Student: Which surface of the target, a pyrin domain-containing protein from Cyprinoidei, does this nanobody cover?

The target sequence, possibly one domain of the protein, is: MDATKKLIMDTLDQIVSADFKRFIWHLWNGVGHDIEPVPRALLENVDRQDLVDIMVQRYTTNAGTVAVQVLCNINQHDLAKKLNLKLQQGK

The starting nanobody is: QVQLVESGGGLVQAGGSLRLSCAASGFTFDDYIMAWFRRAPGKEREFVAAIFWSDGSTFYTDSVKGRFTISRDHAKNTVSLQMNSLRPEDTAVYYCAAFGDVPGSSRGRPEFYWGQGTRVTVSA

Modelled complex:
Amino acid sequence: MDATKKLIMDTLDQIVSADFKRFIWHLWNGVGHDIEPVPRALLENVDRQDLVDIMVQRYTTNAGTVAVQVLCNINQHDLAKKLNLKLQQGK
Amino acid sequence: QVQLVESGGGLVQAGGSLRLSCAASGFTFDDYIMAWFRRAPGKEREFVAAIFWSDGSTFYTDSVKGRFTISRDHAKNTVSLQMNSLRPEDTAVYYCAAFGDVPGSSRGRPEFYWGQGTRVTVSA
Repeated sequence: MDATKKLIMDTLDQIVSADFKRFIWHLWNGVGHDIEPVPRALLENVDRQDLVDIMVQRYTTNAGTVAVQVLCNINQHDLAKKLNLKLQQGK
Repeated sequence: QVQLVESGGGLVQAGGSLRLSCAASGFTFDDYIMAWFRRAPGKEREFVAAIFWSDGSTFYTDSVKGRFTISRDHAKNTVSLQMNSLRPEDTAVYYCAAFGDVPGSSRGRPEFYWGQGTRVTVSA
């Protein structure tokens, strides 16, 4: 079992539907410098568990860092900080 | 049934302006992300602008910043794209898009919905 998947999933469970859509939009349209976006075709008709699975498959060990960046992009700074701390503790 | 209908396309000289409009049939835009995309001849569909219906936040591709403005009208349930300082490179079919949950059904997995497009031609 992937601890990173659990940490991201627990974080996504804390955001409302509108923010989940914003999270998806930023994965598709741009996460940040040097991070390849996820193609739109992979993000159609996905739920939160599907999204976590796609992120881990695509970003591998960077999936947690990407999730933190997307949370920042959607102004979920408290959740981003908490996730980042949990990811560092799980090293 | 989700239907998106674009209007406002046409032929315009470089430097001119056009205003595109997109209306929804059969649903309201609550909790949707509304966007405009475009497809130039021989190219893939590309993102132009988006507005998050809930709070009005907007995003633009770099090539249109300062020239294009996306806006929403709650009363009319429409989204618009004001296009100023048009260039020949802006020539494309423009598509309205919506991203959100399927209306009137079980909540679950958000989907992309697309209009049929409106043609914009910018002559030199």

Tutor: It covers a mostly helical patch, spanning target residues S17 to N29 and R40 to D50, with a loop from E44 to D47. The nanobody meets it with its three binding loops, CDR1 to CDR3, and some framework residues. Numbering is sequential along each chain and follows no antibody scheme. All structures and outcomes here are computed predictions, plausible but untested by experiment.

Student: Each trial edits the best design so far, which I'll call the template. What does E111R do?

Tutor: It is predicted to strengthen binding and becomes the template. In CDR3, the glutamate rests against target N45, whereas the arginine only grazes E44 and N45. Closer contact therefore doesn't explain the gain. Removing a negative charge near the acidic target loop may be what helps.

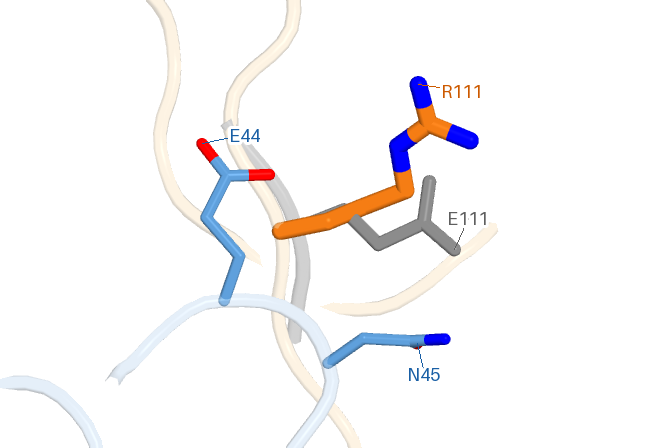
E111R beside target E44 and N45, with the old side chain gray, the new one orange and target residues blue. The close-ups each come from a single predicted structure, whose polar contacts are dashed; only those that persist from model to model count as bonds in the text.

Student: What about D101S, also in CDR3?

Tutor: That comes out behind in the prediction, so D101 stays. The aspartate forms a salt bridge with target K21, which the short, neutral serine hardly reaches. Losing that charge pair is the likely cost.

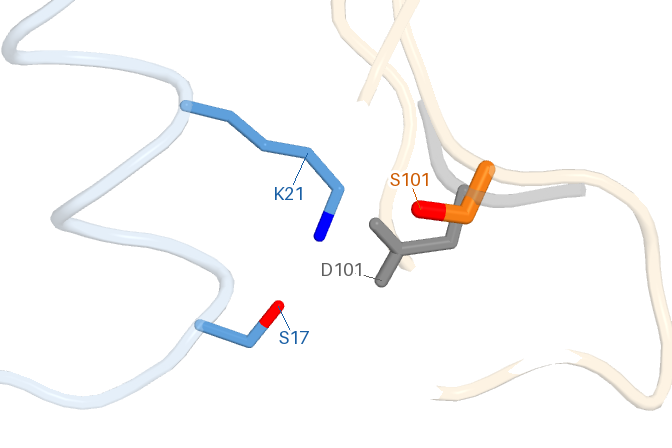
D101S with target S17 and K21.

Student: And D101L/F112N together?

Tutor: The pair is far less likely to bind, by the model. In the template, D101 pairs with target K21, and F112 in CDR3 lies against target W28, R40 and E44. The variant has no reliable placement. It gives up both a charge and an aromatic ring, and the blame cannot be divided between them.

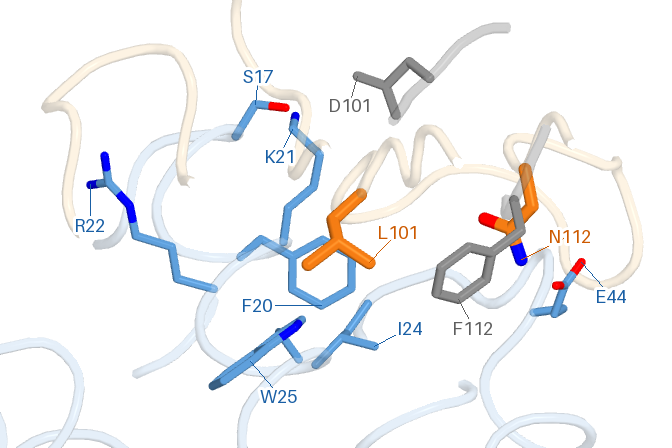
D101L/F112N laid onto the template's pose, with target S17, F20, K21, R22, I24, W25 and E44.

Student: How does R109L fare?

Tutor: It is predicted to weaken binding greatly. This CDR3 arginine lies along target N45, V46 and D47, hydrogen-bonds to the N45 backbone and forms salt bridges with D47 and D50. A leucine side chain can make none of those polar bonds, which may be why no convincing complex emerges.

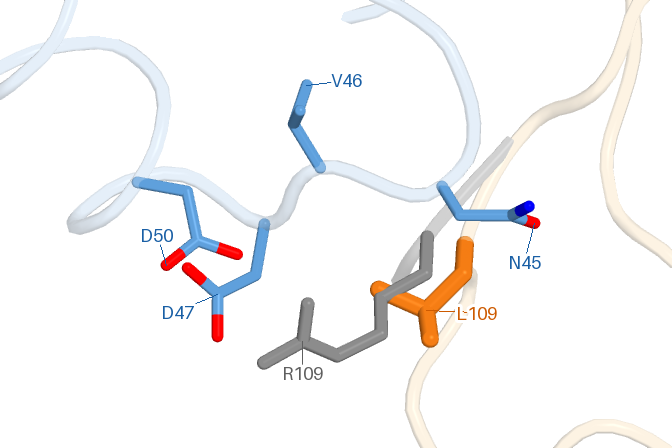
R109L with target N45, V46, D47 and D50.

Student: What happens with R111G?

Tutor: It falls behind in the prediction, and R111 is kept. The arginine brushes target E44 and N45, the glycine only N45. Elsewhere, binder D31 gains contact with target A18 and a salt bridge to K21, and binder D101 packs against K21, while binder F47 loses target N29. These shifts don't readily explain the drop. Perhaps the positive charge is missed, or glycine loosens the loop.

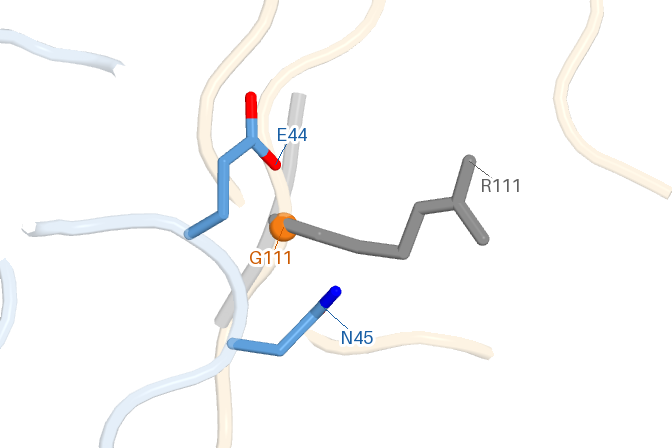
R111G with target E44 and N45.

Student: What does the model make of R109Y?

Tutor: It rates the variant much less likely to bind, and cannot place it with confidence. Tyrosine is large and can hydrogen-bond, but it cannot replace arginine's salt bridges to target D47 and D50. Together with the leucine result, this suggests that the acidic patch wants a positive partner.

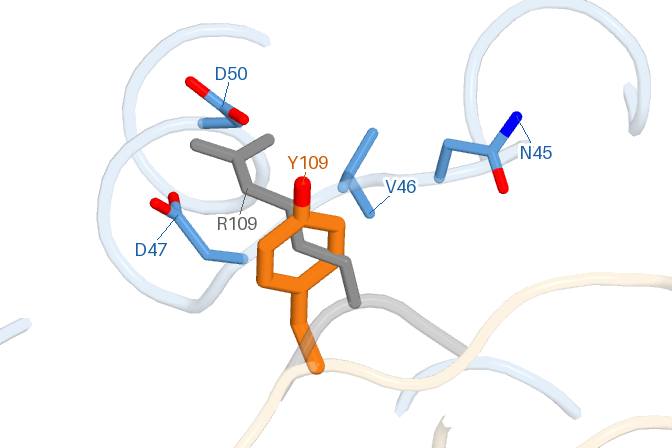
R109Y with target N45, V46, D47 and D50.

Student: And F99D?

Tutor: Predicted binding is far weaker. F99, in CDR3, sits against target K21 and I24, where the lysine's hydrocarbon stem and the isoleucine offer a nonpolar surface. With aspartate, the model settles on no clear arrangement. Burying a carboxylate there is probably costly, even near a lysine.

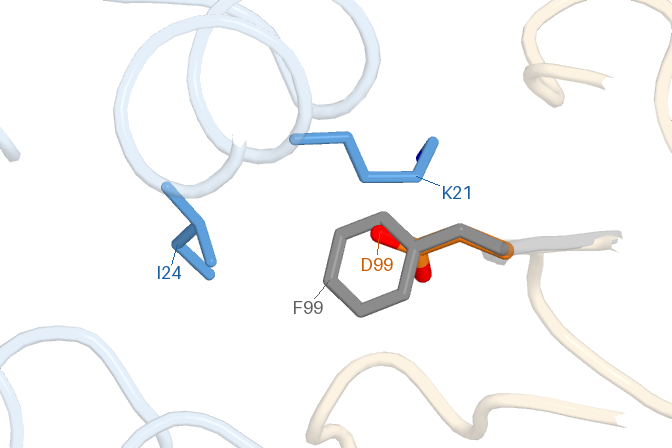
F99D laid onto the template's pose, with target K21 and I24.

Student: How about G108F?

Tutor: It comes out behind in the prediction. The CDR3 glycine just skims target F20, V46 and D47. Phenylalanine presses against S17 and F20, and binder F47 picks up target W28, so the loss comes despite added contact. The loop may need a backbone shape that glycine adopts more easily.

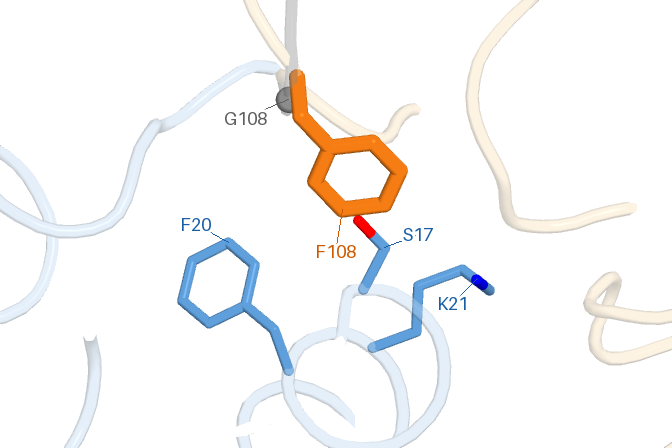
G108F with target S17, F20 and K21.

Student: What does F99L do?

Tutor: It leaves predicted binding about level, so the template keeps F99. Leucine covers target K21 and I24 as the ring does, suggesting that aromaticity is dispensable here. Binder D31, F112 and W114 gain contacts with target A18, L43 and W28, respectively, without a clear benefit.

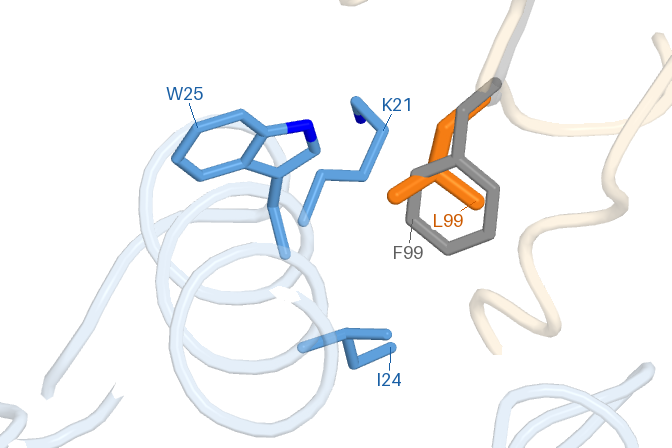
F99L with target K21, I24 and W25.

Student: And F112W?

Tutor: This variant is more likely to bind, by the model, and becomes the template. Tryptophan keeps phenylalanine's contacts with target W28, R40 and E44, reaches W25 as well, and hydrogen-bonds to E44 through its backbone. The larger ring plausibly fills this space better. Meanwhile, binder D31 gains target A18, and binder F47 trades target N29 for W28.

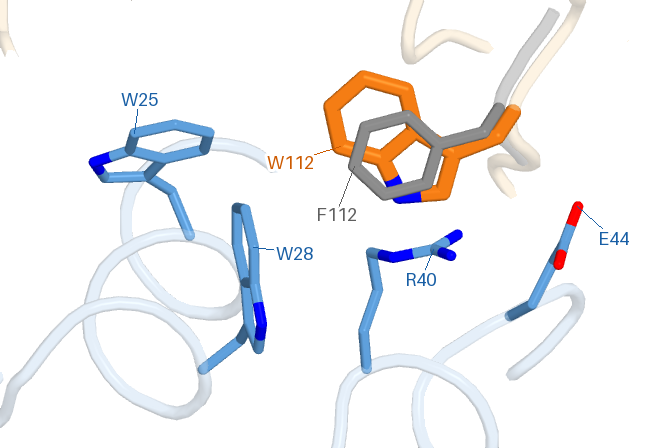
F112W with target W25, W28, R40 and E44.

Student: What about S57R, over in CDR2?

Tutor: It comes out far behind in the prediction. Serine has no consistent contact with the target. Arginine hydrogen-bonds to the backbone of target N73, and binder R111 gains a bond to target N45, so the contacts don't account for the loss. One possibility is that a bulky positive side chain is unwelcome near target R22.

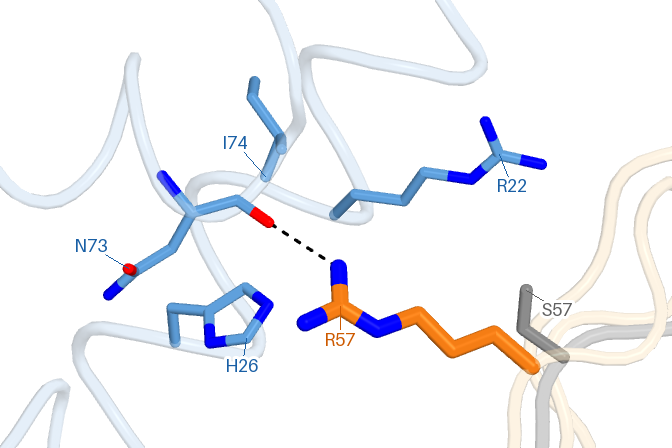
S57R with target R22, H26, N73 and I74.

Student: How does F99Q turn out?

Tutor: It is predicted to weaken binding sharply. Phenylalanine's packing against target K21 and I24 gives way to a complex too uncertain to interpret. Glutamine is uncharged, so polarity alone may be enough to spoil this spot.

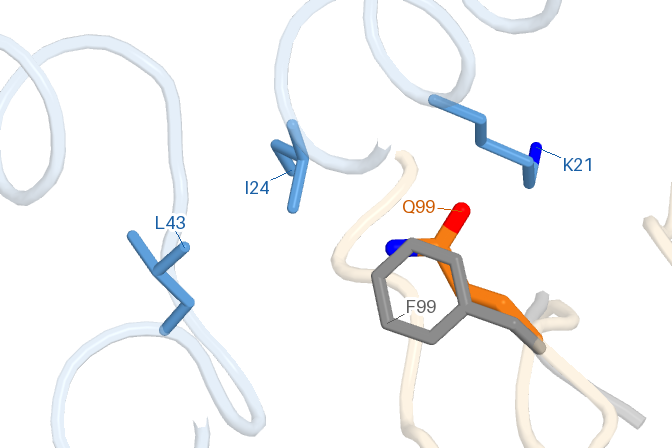
F99Q with target K21, I24 and L43.

Student: And F99V?

Tutor: By the model, it is far less likely to bind. Valine loses the ring's hold on target K21 and I24, and only grazes K21 and W25. Binder P110 gains target I24 and binder R111 bonds to target N45, without rescuing the design. Valine is hydrophobic but seems too short.

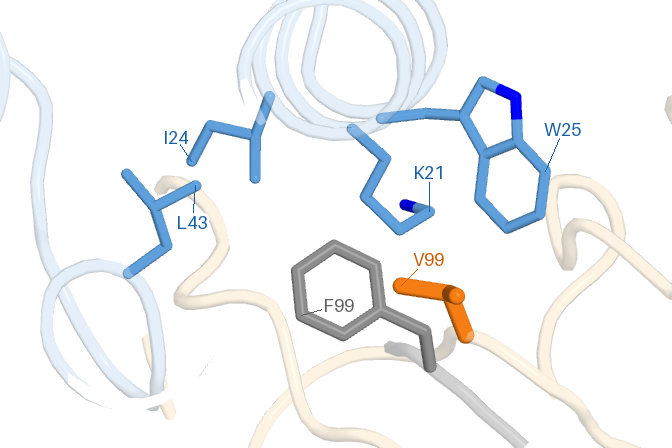
F99V with target K21, I24, W25 and L43.

Student: What about F99Y?

Tutor: That also lands far behind in the prediction. Tyrosine lies against target K21 and I24 just as phenylalanine does, so the contacts offer no explanation. Its hydroxyl may be buried without a partner, which would fit the results for aspartate and glutamine.

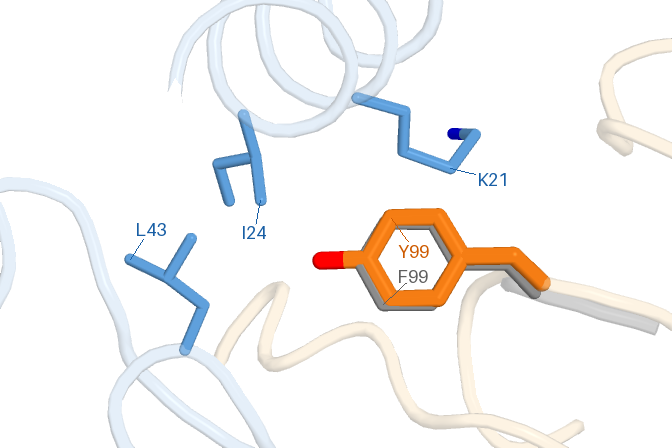
F99Y with target K21, I24 and L43.

Student: What happens with F99L/P110V?

Tutor: The pair is predicted to strengthen binding, and both edits enter the template. L99 retains target K21 and I24. V110, also in CDR3, retains proline's contacts with target F20 and K21, but its backbone hydrogen bond moves from the backbone of N45 to that of V46. Target N45 gains a hydrogen bond from binder R109 and packing from R111, and binder W112 now bonds to target E44 backbone to backbone.

Replacing the rigid proline may let CDR3 lie more snugly along the target loop. F99L alone is neutral, which points toward P110V, but that comparison uses an earlier template, so the credit stays with the pair.

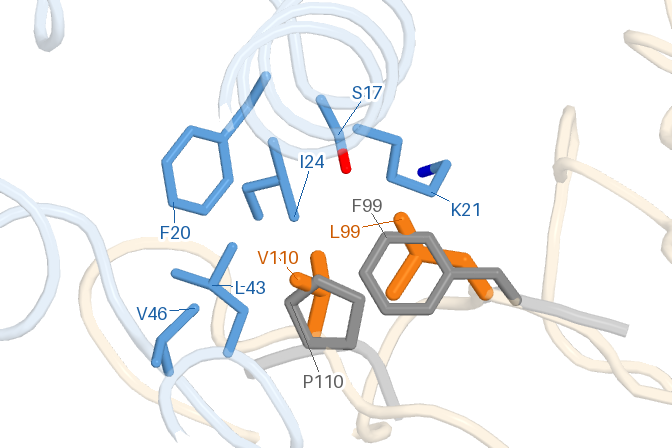
F99L/P110V with target S17, F20, K21, I24, L43 and V46.

Student: How does V110Y fare?

Tutor: Modelled binding weakens greatly, and V110 stays. Tyrosine keeps valine's contacts with target F20, K21 and V46, adds packing against S17 and I24, and hydrogen-bonds to S17. However, binder R107 loses a salt bridge to target D13. The bulky ring may displace the loop, though the contacts alone hardly explain so large a drop.

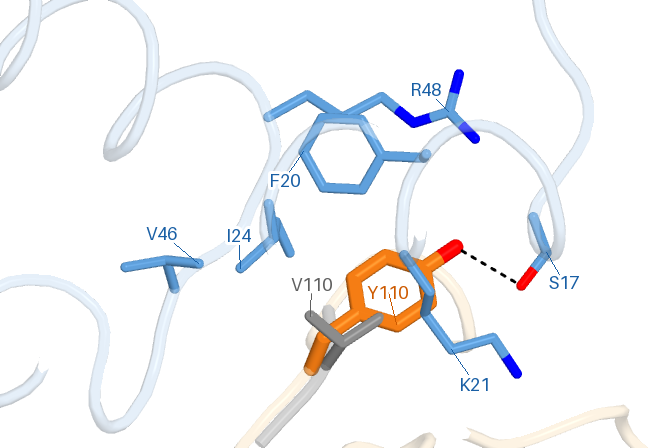
V110Y with target S17, F20, K21, I24, V46 and R48.

Student: And Y32P, in CDR1?

Tutor: It comes out ahead in the prediction and is carried forward. Neither tyrosine nor proline does more than brush target K21. The changes lie elsewhere: the backbone of binder D30 gains a hydrogen bond to K21, and binder R107 switches its salt bridge from target D13 to D47. Proline may help indirectly by holding CDR1 in a suitable shape.

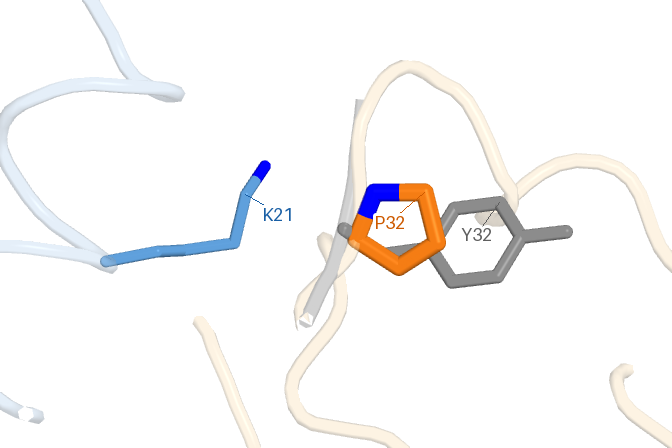
Y32P with target K21.

Student: What does R111Y/W112E do?

Tutor: It makes binding much less likely, by the model, so the template stands. There, R111 rests on target N45, while W112 lies against target W25, R40 and E44 and bonds to the E44 backbone. The variant has no dependable pose. Losing the large ring and putting an acid near E44 could both hurt, but this trial cannot separate those effects from that of R111Y.

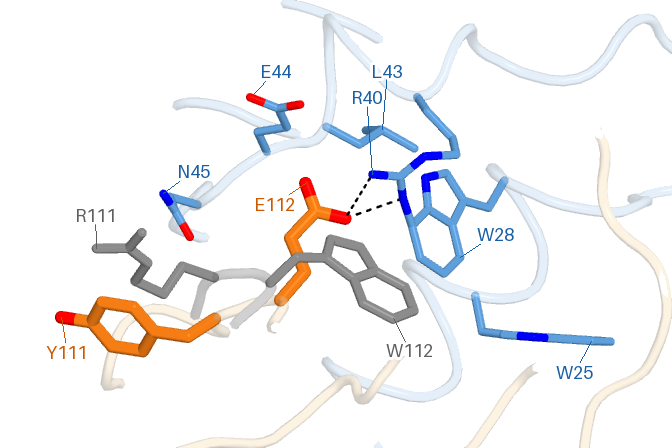
R111Y/W112E with target W25, W28, R40, L43, E44 and N45.

Student: Which design is best overall?

Tutor: The one carrying Y32P/F99L/P110V/E111R/F112W. It comes out far ahead of the starting nanobody in the prediction, with a confidently modelled interface.

Its sequence is: QVQLVESGGGLVQAGGSLRLSCAASGFTFDDPIMAWFRRAPGKEREFVAAIFWSDGSTFYTDSVKGRFTISRDHAKNTVSLQMNSLRPEDTAVYYCAALGDVPGSSRGRVRWYWGQGTRVTVSA

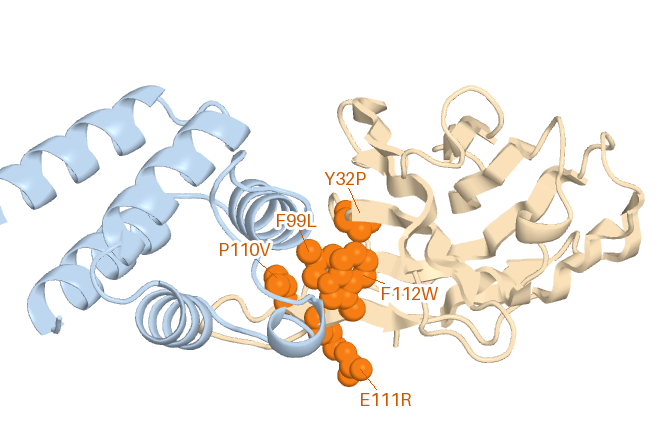
The whole final complex, with the target pale blue, the binder pale orange and side chains that differ from the start as orange spheres.

Student: So what does this target want from a binder?

Tutor: The predictions favor a CDR3 that matches the target's charges, with arginine at 109 for target D47 and D50, aspartate at 101 for target K21, and arginine at 111 beside the acidic loop. They also favor nonpolar side chains of the proper size: leucine or phenylalanine at 99, valine at 110 alongside L99, and tryptophan at 112. In CDR1, they prefer proline to tyrosine at 32.

Around these, binder I33, F47, A50, F52 and F59 enclose target W25, while binder S54 and D55 engage target R22. No trial edits those positions, so their importance is inferred from contacts alone.

The predictions disfavor polar or short side chains at 99, neutral replacements at 101 or 109, glycine at 111, aromatic bulk at 108 or 110, and arginine at 57. Polar replacements at 112 also look unfavorable, though they appear only in paired edits. Added contacts alone are a poor guide, since several variants gain them and still fall behind in the prediction.